# Tuning an antibody Fv against bacterial S23 ribosomal protein

The target, bacterial S23 ribosomal protein: MLYKKILVWGKSHQLTLEVYKLTKLFPKEELFGIVSQIRRASSSVPANIVEGNSRGTVKEYKQFLIQARGSLTETVYFLELSKDLGYIETNDFERLYNLATEVGKMLNSLII

The starting antibody Fv: VH: QVQLVQSGAEVKKPGASVKVSCKASGYTFTIAFFHWVRQAPGQGLEWMGRINPKKGFTKYAPRLQDRVTMTRDTSTSTVYMELSSLRSEDTAVYYCARKDDGTDELYWGQGTTVTVSS VL: DVVMTQSPLSLPVTLGQPASISCKSSQSLVVLEGGNLLHWFQQRPGQSPRRLIYKASNRDSGVPDRFSGSGSGTDFTLKISRVEAEDVGVYYCMQNYQTPRTFGQGTRLEIK

Modelled complex:
Amino acid sequence: MLYKKILVWGKSHQLTLEVYKLTKLFPKEELFGIVSQIRRASSSVPANIVEGNSRGTVKEYKQFLIQARGSLTETVYFLELSKDLGYIETNDFERLYNLATEVGKMLNSLII
Amino acid sequence: QVQLVQSGAEVKKPGASVKVSCKASGYTFTIAFFHWVRQAPGQGLEWMGRINPKKGFTKYAPRLQDRVTMTRDTSTSTVYMELSSLRSEDTAVYYCARKDDGTDELYWGQGTTVTVSS
Amino acid sequence: DVVMTQSPLSLPVTLGQPASISCKSSQSLVVLEGGNLLHWFQQRPGQSPRRLIYKASNRDSGVPDRFSGSGSGTDFTLKISRVEAEDVGVYYCMQNYQTPRTFGQGTRLEIK
């Protein structure tokens, strides 16, 4: 079902866009630190979903979804680090954590 | 105990700028954010933006981002809000508020009346 | 921007009677575990605002238990079980789900 595959990609893409918006105002010294790392990790989530969807087998598809889940976990770590360093407020973290958790539940469902 | 004391009332002409200060007294070991909220006479509350006083980085309401600047002076525990290109609709009481992220406690300044008249 | 709509805008009430204020958001404010990034403020005449309720239903420190908040998603309610003279003022709902934070128009509570 193309529509169901698009749902997890759509939510992960939304997460990536929110990360880009949130980090736009981070200090310049973090441009090649947290900003670079969280943007790479978050964008890797939808990128791995797309790559898995282009593969010819269910096994390959699930391998890329596992990679997407790994990138998602990394994104959550950098969100928490950003909160603890005072770059974002707790409410910003809670909002993006909620979105990340939704993506994680979808990925887990598709991997099993 | 955290207290926030704001600078006194100001009267400005259209096109001028105003800079309101908010001095914090007391201590904290937690990360905190200062928010600025304004209230036009007889109107509701409008969030203007926030600043992390330790690192100095800011986030502004999109409606005001071209005219508002928030800064701090860590040596005096003071945050500032500057609004440029003033208009009559900027007449308001300007409040600072400090939220301690660790304790979730919220403190308010007494407010600063800014009047913009020709 | 998230639009916050309060009703009523004017609320005359008899001392000792209950009062109820509605707040509706233009989008869901739900975060994980049923949390909602919706908060209630009171502004007494001539005073700075004061937070009463955070995350829809949690009373702030020092707030009397006659104040309660409820609701989820887009529909929220502040209730005062027995209105007292000191409750006169303007009540605002506010969301910090996304930037900019936005307030409702305010509800003026007065004793009739």

Binder residues carry the prefix H: or L: for the heavy or light chain, and unprefixed residues belong to the target. Numbering runs sequentially along each chain rather than following an antibody scheme. All structures and binding effects here are computed, not measured.

The site centers on a target loop, Gly86 to Glu89, and the helix that follows it. The heavy chain covers the loop and nearby Pro27, while the light chain lies along the helix from Asn91 to Thr101. The chains meet at Glu89, which is held by H:His35, H:Arg50 and L:Arg101. Each step is compared with the working design, the best so far.

## Step 1: H:N52D and L:N96P

H:Asn52 in CDR-H2 hydrogen-bonds to the Gly86 backbone, while L:Asn96 in CDR-L3 rests against Asn91 and bonds to it through its own backbone. Switching to aspartate and proline brings a large predicted loss.

The variant cannot be placed reliably on the target. Aspartate lacks asparagine's side-chain donor and proline constrains the backbone, so either could be responsible.

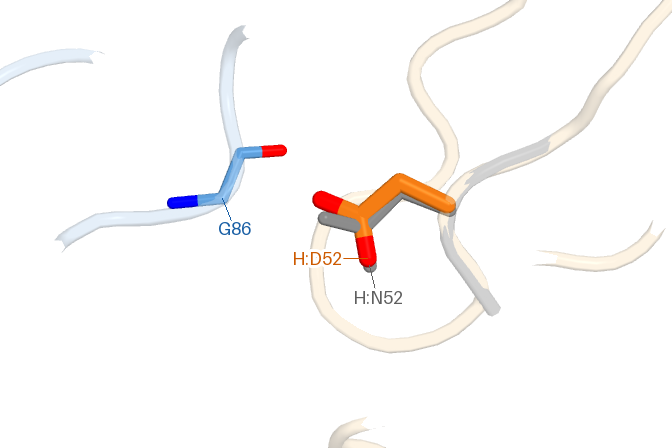
H:N52D near Gly86, with the variant overlaid on the earlier pose, the old side chain gray, the new one orange and target residues blue. The close-ups each come from a single predicted structure, whose polar contacts are dashed; the discussion ignores those that don't recur across predictions.

## Step 2: L:R101Y

L:Arg101 in CDR-L3 forms a salt bridge with Glu89. With tyrosine there, the Fv is predicted to bind more tightly, and the mutation joins the working design.

L:Tyr101 hydrogen-bonds to Glu89 and Asn91. Elsewhere, H:Ile31 now meets Asp84, H:Phe33 meets Ile88 and L:Gln98 meets Arg95. Because H:Arg50 already pairs with Glu89, a group linking loop and helix may be worth more than another positive charge.

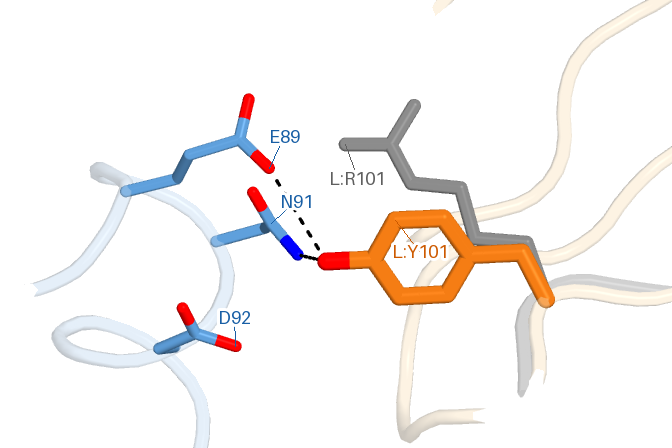
L:R101Y with Glu89, Asn91 and Asp92.

## Step 3: H:K55N and H:D101Q

H:Lys55 in CDR-H2 lies against Tyr87. H:Asp101 in CDR-H3 hydrogen-bonds to Thr90 but sits near the similarly charged Glu89. The pair yields a predicted gain, and both mutations are kept.

H:Asn55 only grazes the loop, while H:Gln101 rests on Glu89 and bonds to the backbones of Lys83, Ile88 and Thr90. The neutral amide plausibly relieves repulsion and adds a donor, though this step cannot separate the mutations.

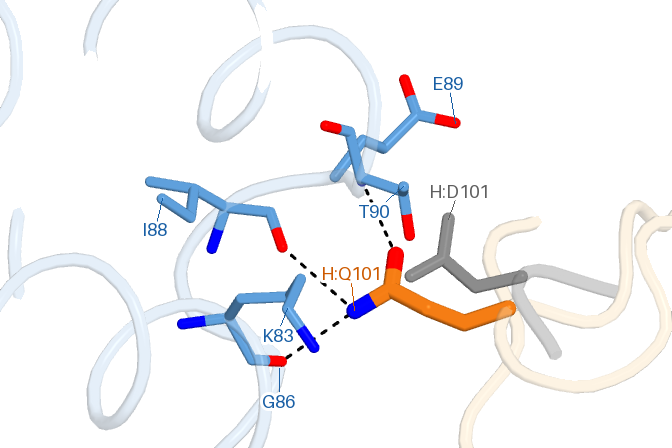
H:D101Q with Lys83, Gly86, Ile88, Glu89 and Thr90.

## Step 4: H:F33H and H:F57Y

H:Phe33 in CDR-H1 covers Gly86, Ile88 and Glu89, and H:Phe57 in CDR-H2 covers Leu25, Phe26, Pro27 and Tyr87. These more polar rings are predicted to destabilize the complex greatly.

H:His33 retains only Glu89, H:Tyr57 retains Pro27 and Tyr87, and H:Gln101 loses its bonds to Ile88 and Thr90. Poorer nonpolar packing over the loop is a likely cause, with each mutation's share unknown.

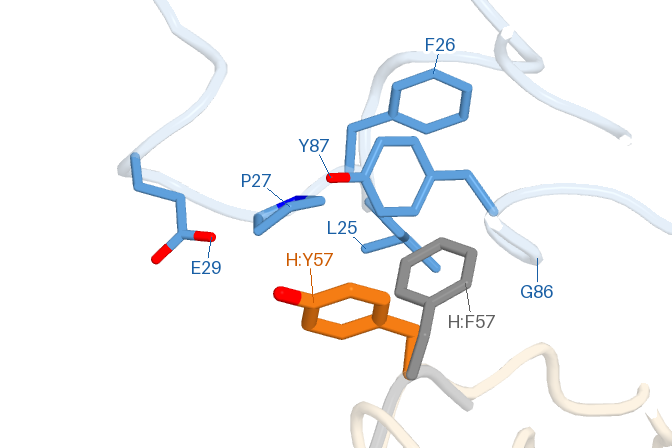
H:F57Y among Leu25, Phe26, Pro27 and Tyr87.

## Step 5: H:F33S

Here H:Phe33 alone changes, trading its ring over Gly86, Ile88 and Glu89 for a small hydroxyl side chain. This is expected to hurt badly.

H:Ser33 hydrogen-bonds to Glu89 and H:Asn55 gains a bond to Gly86, but H:His35 releases Glu89 and H:Gln101 loses Ile88 and Glu89. New hydrogen bonds apparently cannot replace a broad ring that covers the loop and may support its neighbors.

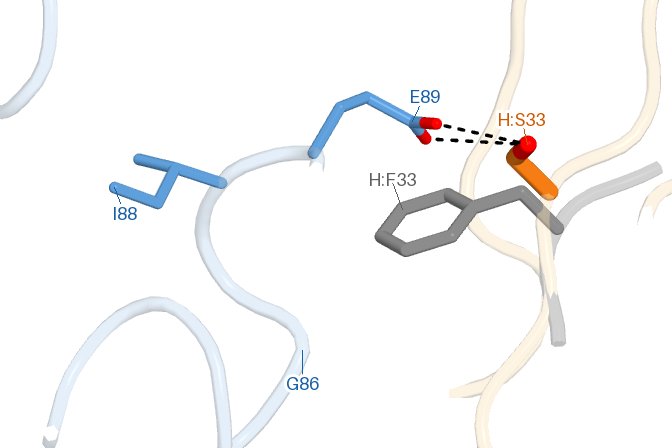
H:F33S beside Gly86, Ile88 and Glu89.

## Step 6: L:Q98L

In the working design, L:Gln98 of CDR-L3 makes only glancing contact with Arg95. Leucine leaves predicted binding about the same and is not adopted.

L:Leu98 does settle against Arg95, but that extra packing seems to be worth little.

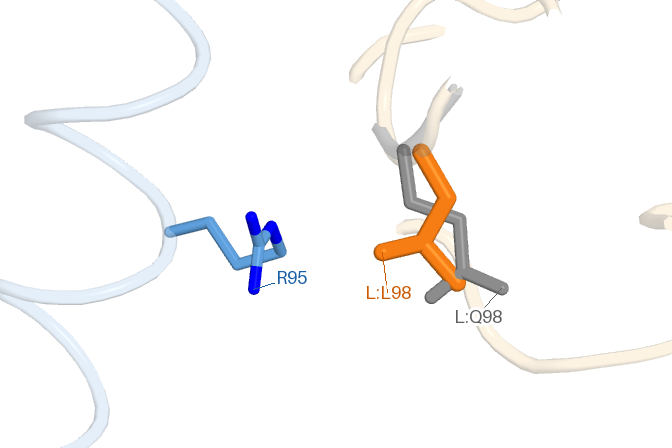
L:Q98L next to Arg95.

## Step 7: L:L37K and L:Y97W

L:Leu37 in CDR-L1 touches Asn91, while L:Tyr97 in CDR-L3 lies along Arg95 and bonds to it through the binder backbone. The variant is predicted to bind much more weakly.

L:Lys37 gains a hydrogen bond to Asn91 and a salt bridge to Glu94. L:Trp97 stays on Arg95 without the backbone bond, while H:Phe33 loses Gly86 and H:Phe57 loses Tyr87. These distant losses suggest that the larger side chains shift how the whole Fv sits.

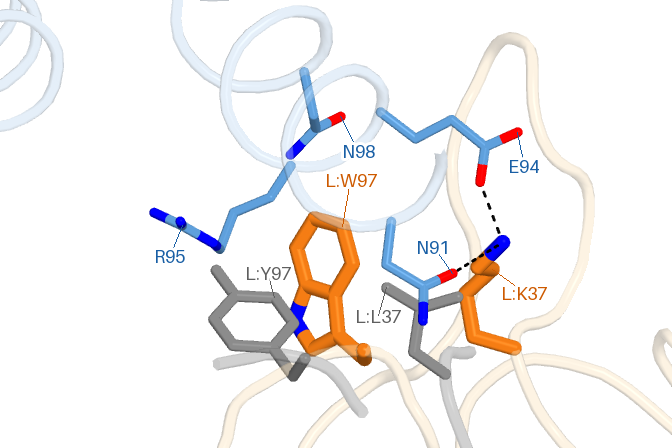
L:L37K and L:Y97W with Asn91, Glu94, Arg95 and Asn98.

## Step 8: H:F33I and L:N96T

Beta-branched residues replace H:Phe33, which covers the target loop, and L:Asn96, which holds Asn91. A large predicted loss follows.

No trustworthy bound arrangement emerges, so contacts cannot explain it. Removing the ring is suspect after step 5, but threonine may also contribute.

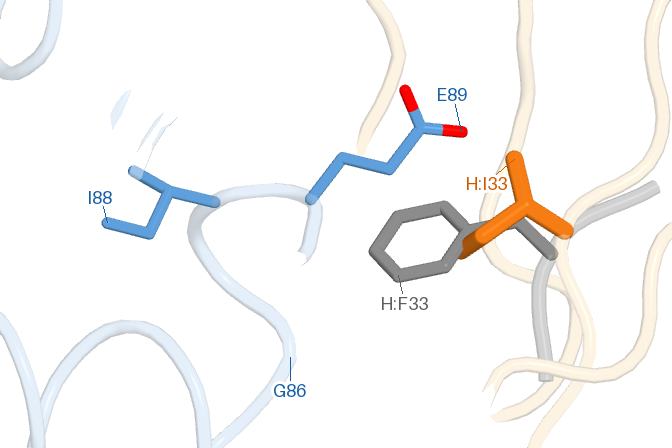
H:F33I with Gly86, Ile88 and Glu89.

## Step 9: H:N52S and L:V31Y

H:Asn52 bonds to the Gly86 backbone, and L:Val31 in CDR-L1 sits against Glu94. Together, the mutations are expected to hurt severely.

H:Ser52 hardly reaches Gly86. L:Tyr31 spreads over Glu94 and Arg95 and bonds through its backbone to Asn98, while L:Leu32 leaves the target's Tyr97 and Thr101. New heavy-chain contacts with Leu25 and Thr90 do not compensate. Serine may be too short, tyrosine too bulky, or both.

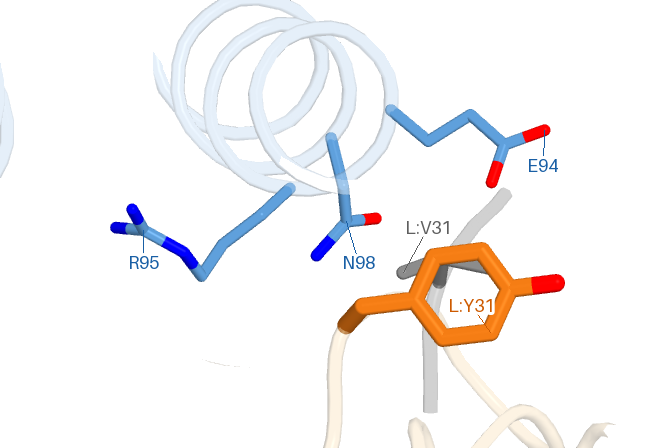
L:V31Y beside Glu94, Arg95 and Asn98.

## Step 10: H:F57W and L:V31K

H:Phe57 spans Leu25 to Pro27 and Tyr87, while L:Val31 touches Glu94. Tryptophan and lysine together are predicted to destabilize the complex.

H:Trp57 keeps only Leu25 and Phe26, and L:Lys31 brushes Asn98 without pairing with Glu94. H:Phe33 loses Gly86, and L:Leu32 slides to Glu94 and Arg95. Either mutation could be disturbing the fit.

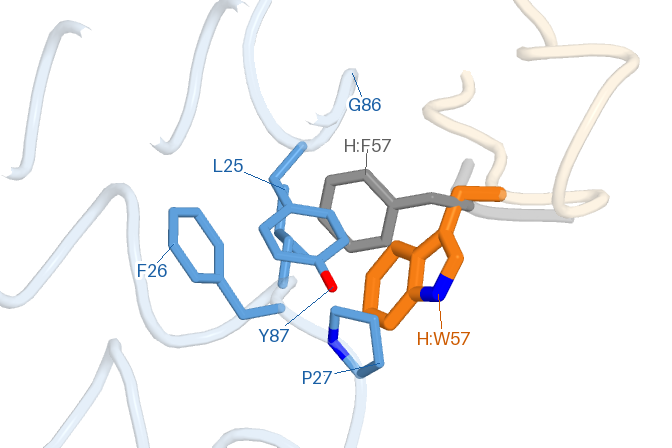
H:F57W among Leu25, Phe26, Pro27, Gly86 and Tyr87.

## Step 11: L:V30N and L:V31G

In CDR-L1, L:Val30 skims Asn98 and L:Val31 leans on Glu94. Replacing both gives a predicted loss.

L:Asn30 remains marginal, L:Gly31 scarcely meets Glu94 or Asn98, and L:Leu32 loses Asn98 and Thr101. Glycine probably removes useful packing and loosens the binder loop, although its effect is not isolated.

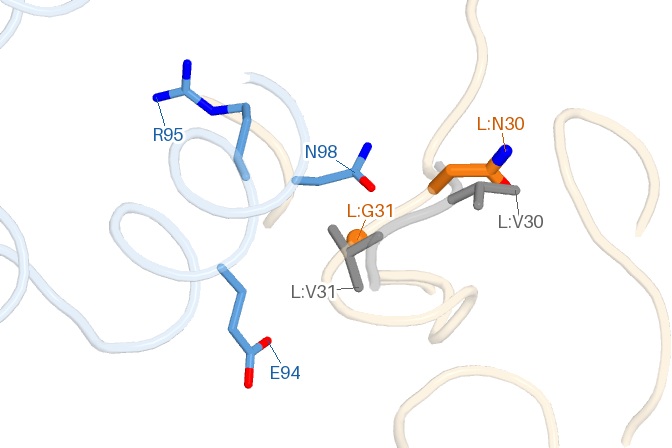
L:V30N and L:V31G near Glu94, Arg95 and Asn98.

## Step 12: L:Y97F

This mutation removes just the hydroxyl from L:Tyr97, the ring alongside Arg95. Predicted binding is essentially unchanged, and tyrosine stays.

L:Phe97 preserves the packing and the backbone bond, and L:Val31 also reaches Arg95. The hydroxyl therefore appears dispensable.

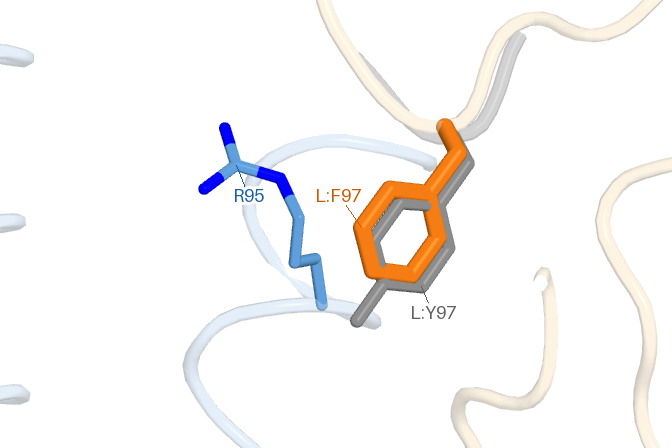
L:Y97F alongside Arg95.

## Step 13: H:Q101D and L:N96S

H:Gln101 bonds to the backbones of Lys83, Ile88 and Thr90, and L:Asn96 holds Asn91. With aspartate restored and serine introduced, the Fv is predicted to bind more weakly.

H:Asp101 bonds to Thr90 but again puts negative charge beside Glu89, even as H:Lys99 gains a salt bridge there. L:Ser96 keeps the backbone bond without the packing, and H:Phe33 loses Ile88. This fits the repulsion proposed in step 3, though serine may share the cost.

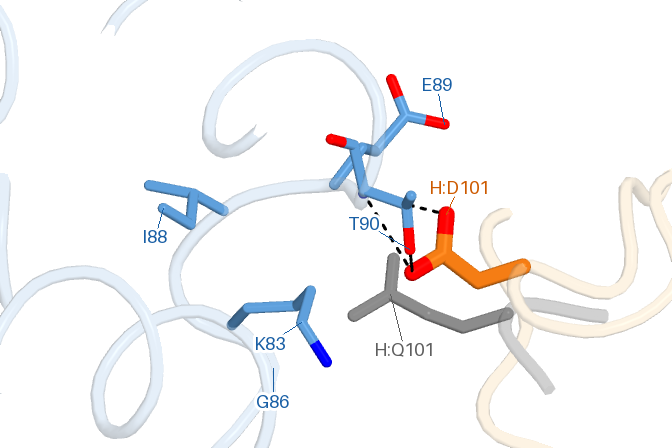
H:Q101D with Lys83, Gly86, Ile88, Glu89 and Thr90.

## Step 14: L:Y97D

An acid replaces the L:Tyr97 ring that lies against positively charged Arg95. The predicted loss is large.

L:Asp97 retains the packing and backbone bond and adds a salt bridge to Arg95. L:Glu33 also pairs with Lys105, while L:Leu32 loses Thr101. These contacts do not explain the result. Perhaps stripping water from a carboxylate costs more than the bridge returns, whereas a ring offers arginine a broad face cheaply.

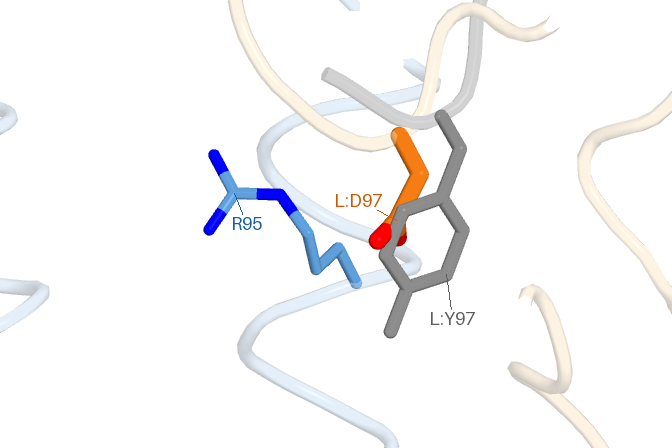
L:Y97D alongside Arg95.

## Step 15: H:F33W and H:F57V

H:Phe33, over Gly86, Ile88 and Glu89, grows larger, while H:Phe57, over Leu25 to Pro27 and Tyr87, shrinks. The combination is predicted to stabilize the complex and enters the working design.

H:Trp33 extends its coverage to Tyr87, and H:Val57 keeps Pro27 and Tyr87. H:Asn55 gains a bond to the Gly86 backbone, while H:Ile31 leaves Asp84. The wider ring may cover the loop better, with valine making room, but the gain belongs to the pair.

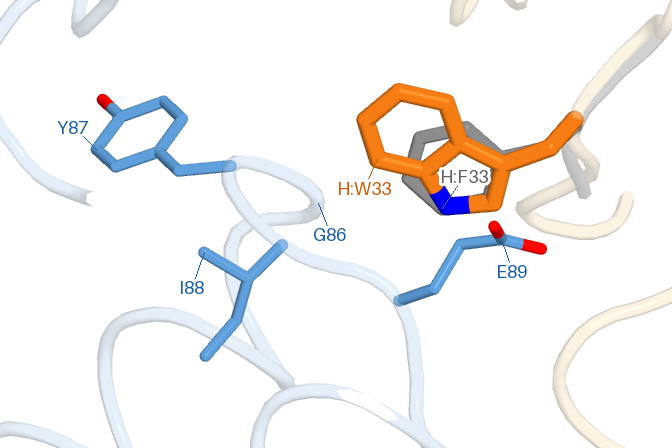
H:F33W with Gly86, Tyr87, Ile88 and Glu89.

## Step 16: L:V30L and L:L32A

L:Val30 lies at the fringe of Asn98, and L:Leu32 contacts the target's Tyr97, Asn98 and Thr101. The mutations are expected to make little difference, and neither is kept.

L:Leu30 remains peripheral. L:Ala32 gives up Thr101 but bonds through its backbone to Asn98, which L:Val31 now touches too. These small changes may offset one another.

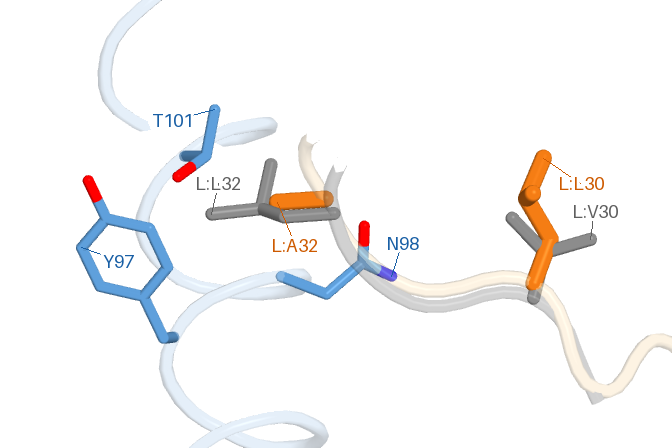
L:V30L and L:L32A near the target's Tyr97, Asn98 and Thr101.

## Step 17: H:F34Y and L:L32A

H:Phe34 in CDR-H1 has no persistent target contact, whereas L:Leu32 touches Tyr97, Asn98 and Thr101. Predicted binding again holds roughly level, so the working design stands.

H:Tyr34 likewise makes no lasting contact, and L:Ala32 retains only the target's Tyr97. Leucine's additional reach seems to matter little, making its lost Thr101 contact a poor explanation for earlier losses.

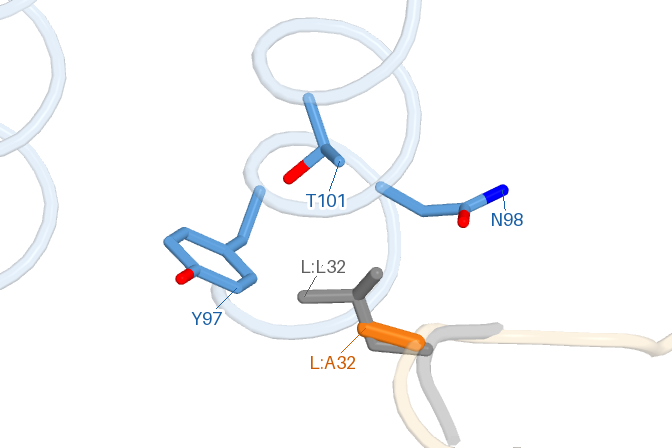
L:L32A near the target's Tyr97, Asn98 and Thr101.

## The final design and what the target favors

The best design comes from step 15 and carries H:F33W, H:K55N, H:F57V, H:D101Q and L:R101Y. It is predicted to bind much more tightly than the start, with a confidently modelled interface.

Its sequence: VH: QVQLVQSGAEVKKPGASVKVSCKASGYTFTIAWFHWVRQAPGQGLEWMGRINPKNGVTKYAPRLQDRVTMTRDTSTSTVYMELSSLRSEDTAVYYCARKDQGTDELYWGQGTTVTVSS VL: DVVMTQSPLSLPVTLGQPASISCKSSQSLVVLEGGNLLHWFQQRPGQSPRRLIYKASNRDSGVPDRFSGSGSGTDFTLKISRVEAEDVGVYYCMQNYQTPYTFGQGTRLEIK

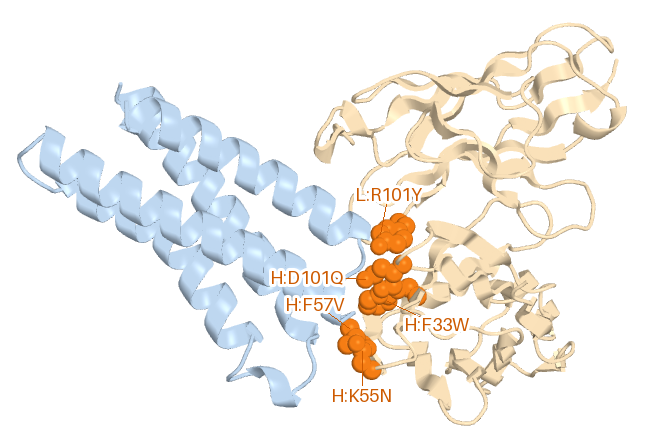
The final complex, with the target pale blue, the binder pale orange and side chains that differ from the start as orange spheres.

On the target loop, the predictions favor a large aromatic at H:33, with tryptophan doing best when paired with a compact valine at H:57 against Pro27 and Tyr87. They also favor neutral amides that bond to the target backbone: H:Asn52 and H:Asn55 at Gly86, and H:Gln101, which in the final model retains its bond to Lys83. Glu89 anchors the center, held by H:His35, H:Arg50 and L:Tyr101, whose hydroxyl can also engage Asn91.

Along the helix, the predictions favor tyrosine or phenylalanine at L:97 against Arg95, L:Asn96 and L:Leu37 against Asn91, and a small hydrophobe such as L:Val31 against Glu94. L:32 and L:98 appear more tolerant. Among the favored residues, only those at H:33, L:97 and L:101 have support from single mutations, so the other preferences are more tentative.

The predictions argue against a small polar residue at H:33, an acid at L:97 and, less certainly, an acid at H:101 beside Glu89. They give little reason to chase salt bridges at the expense of fit, favoring instead aromatic coverage and neutral hydrogen bonding around the existing pair of H:Arg50 and Glu89.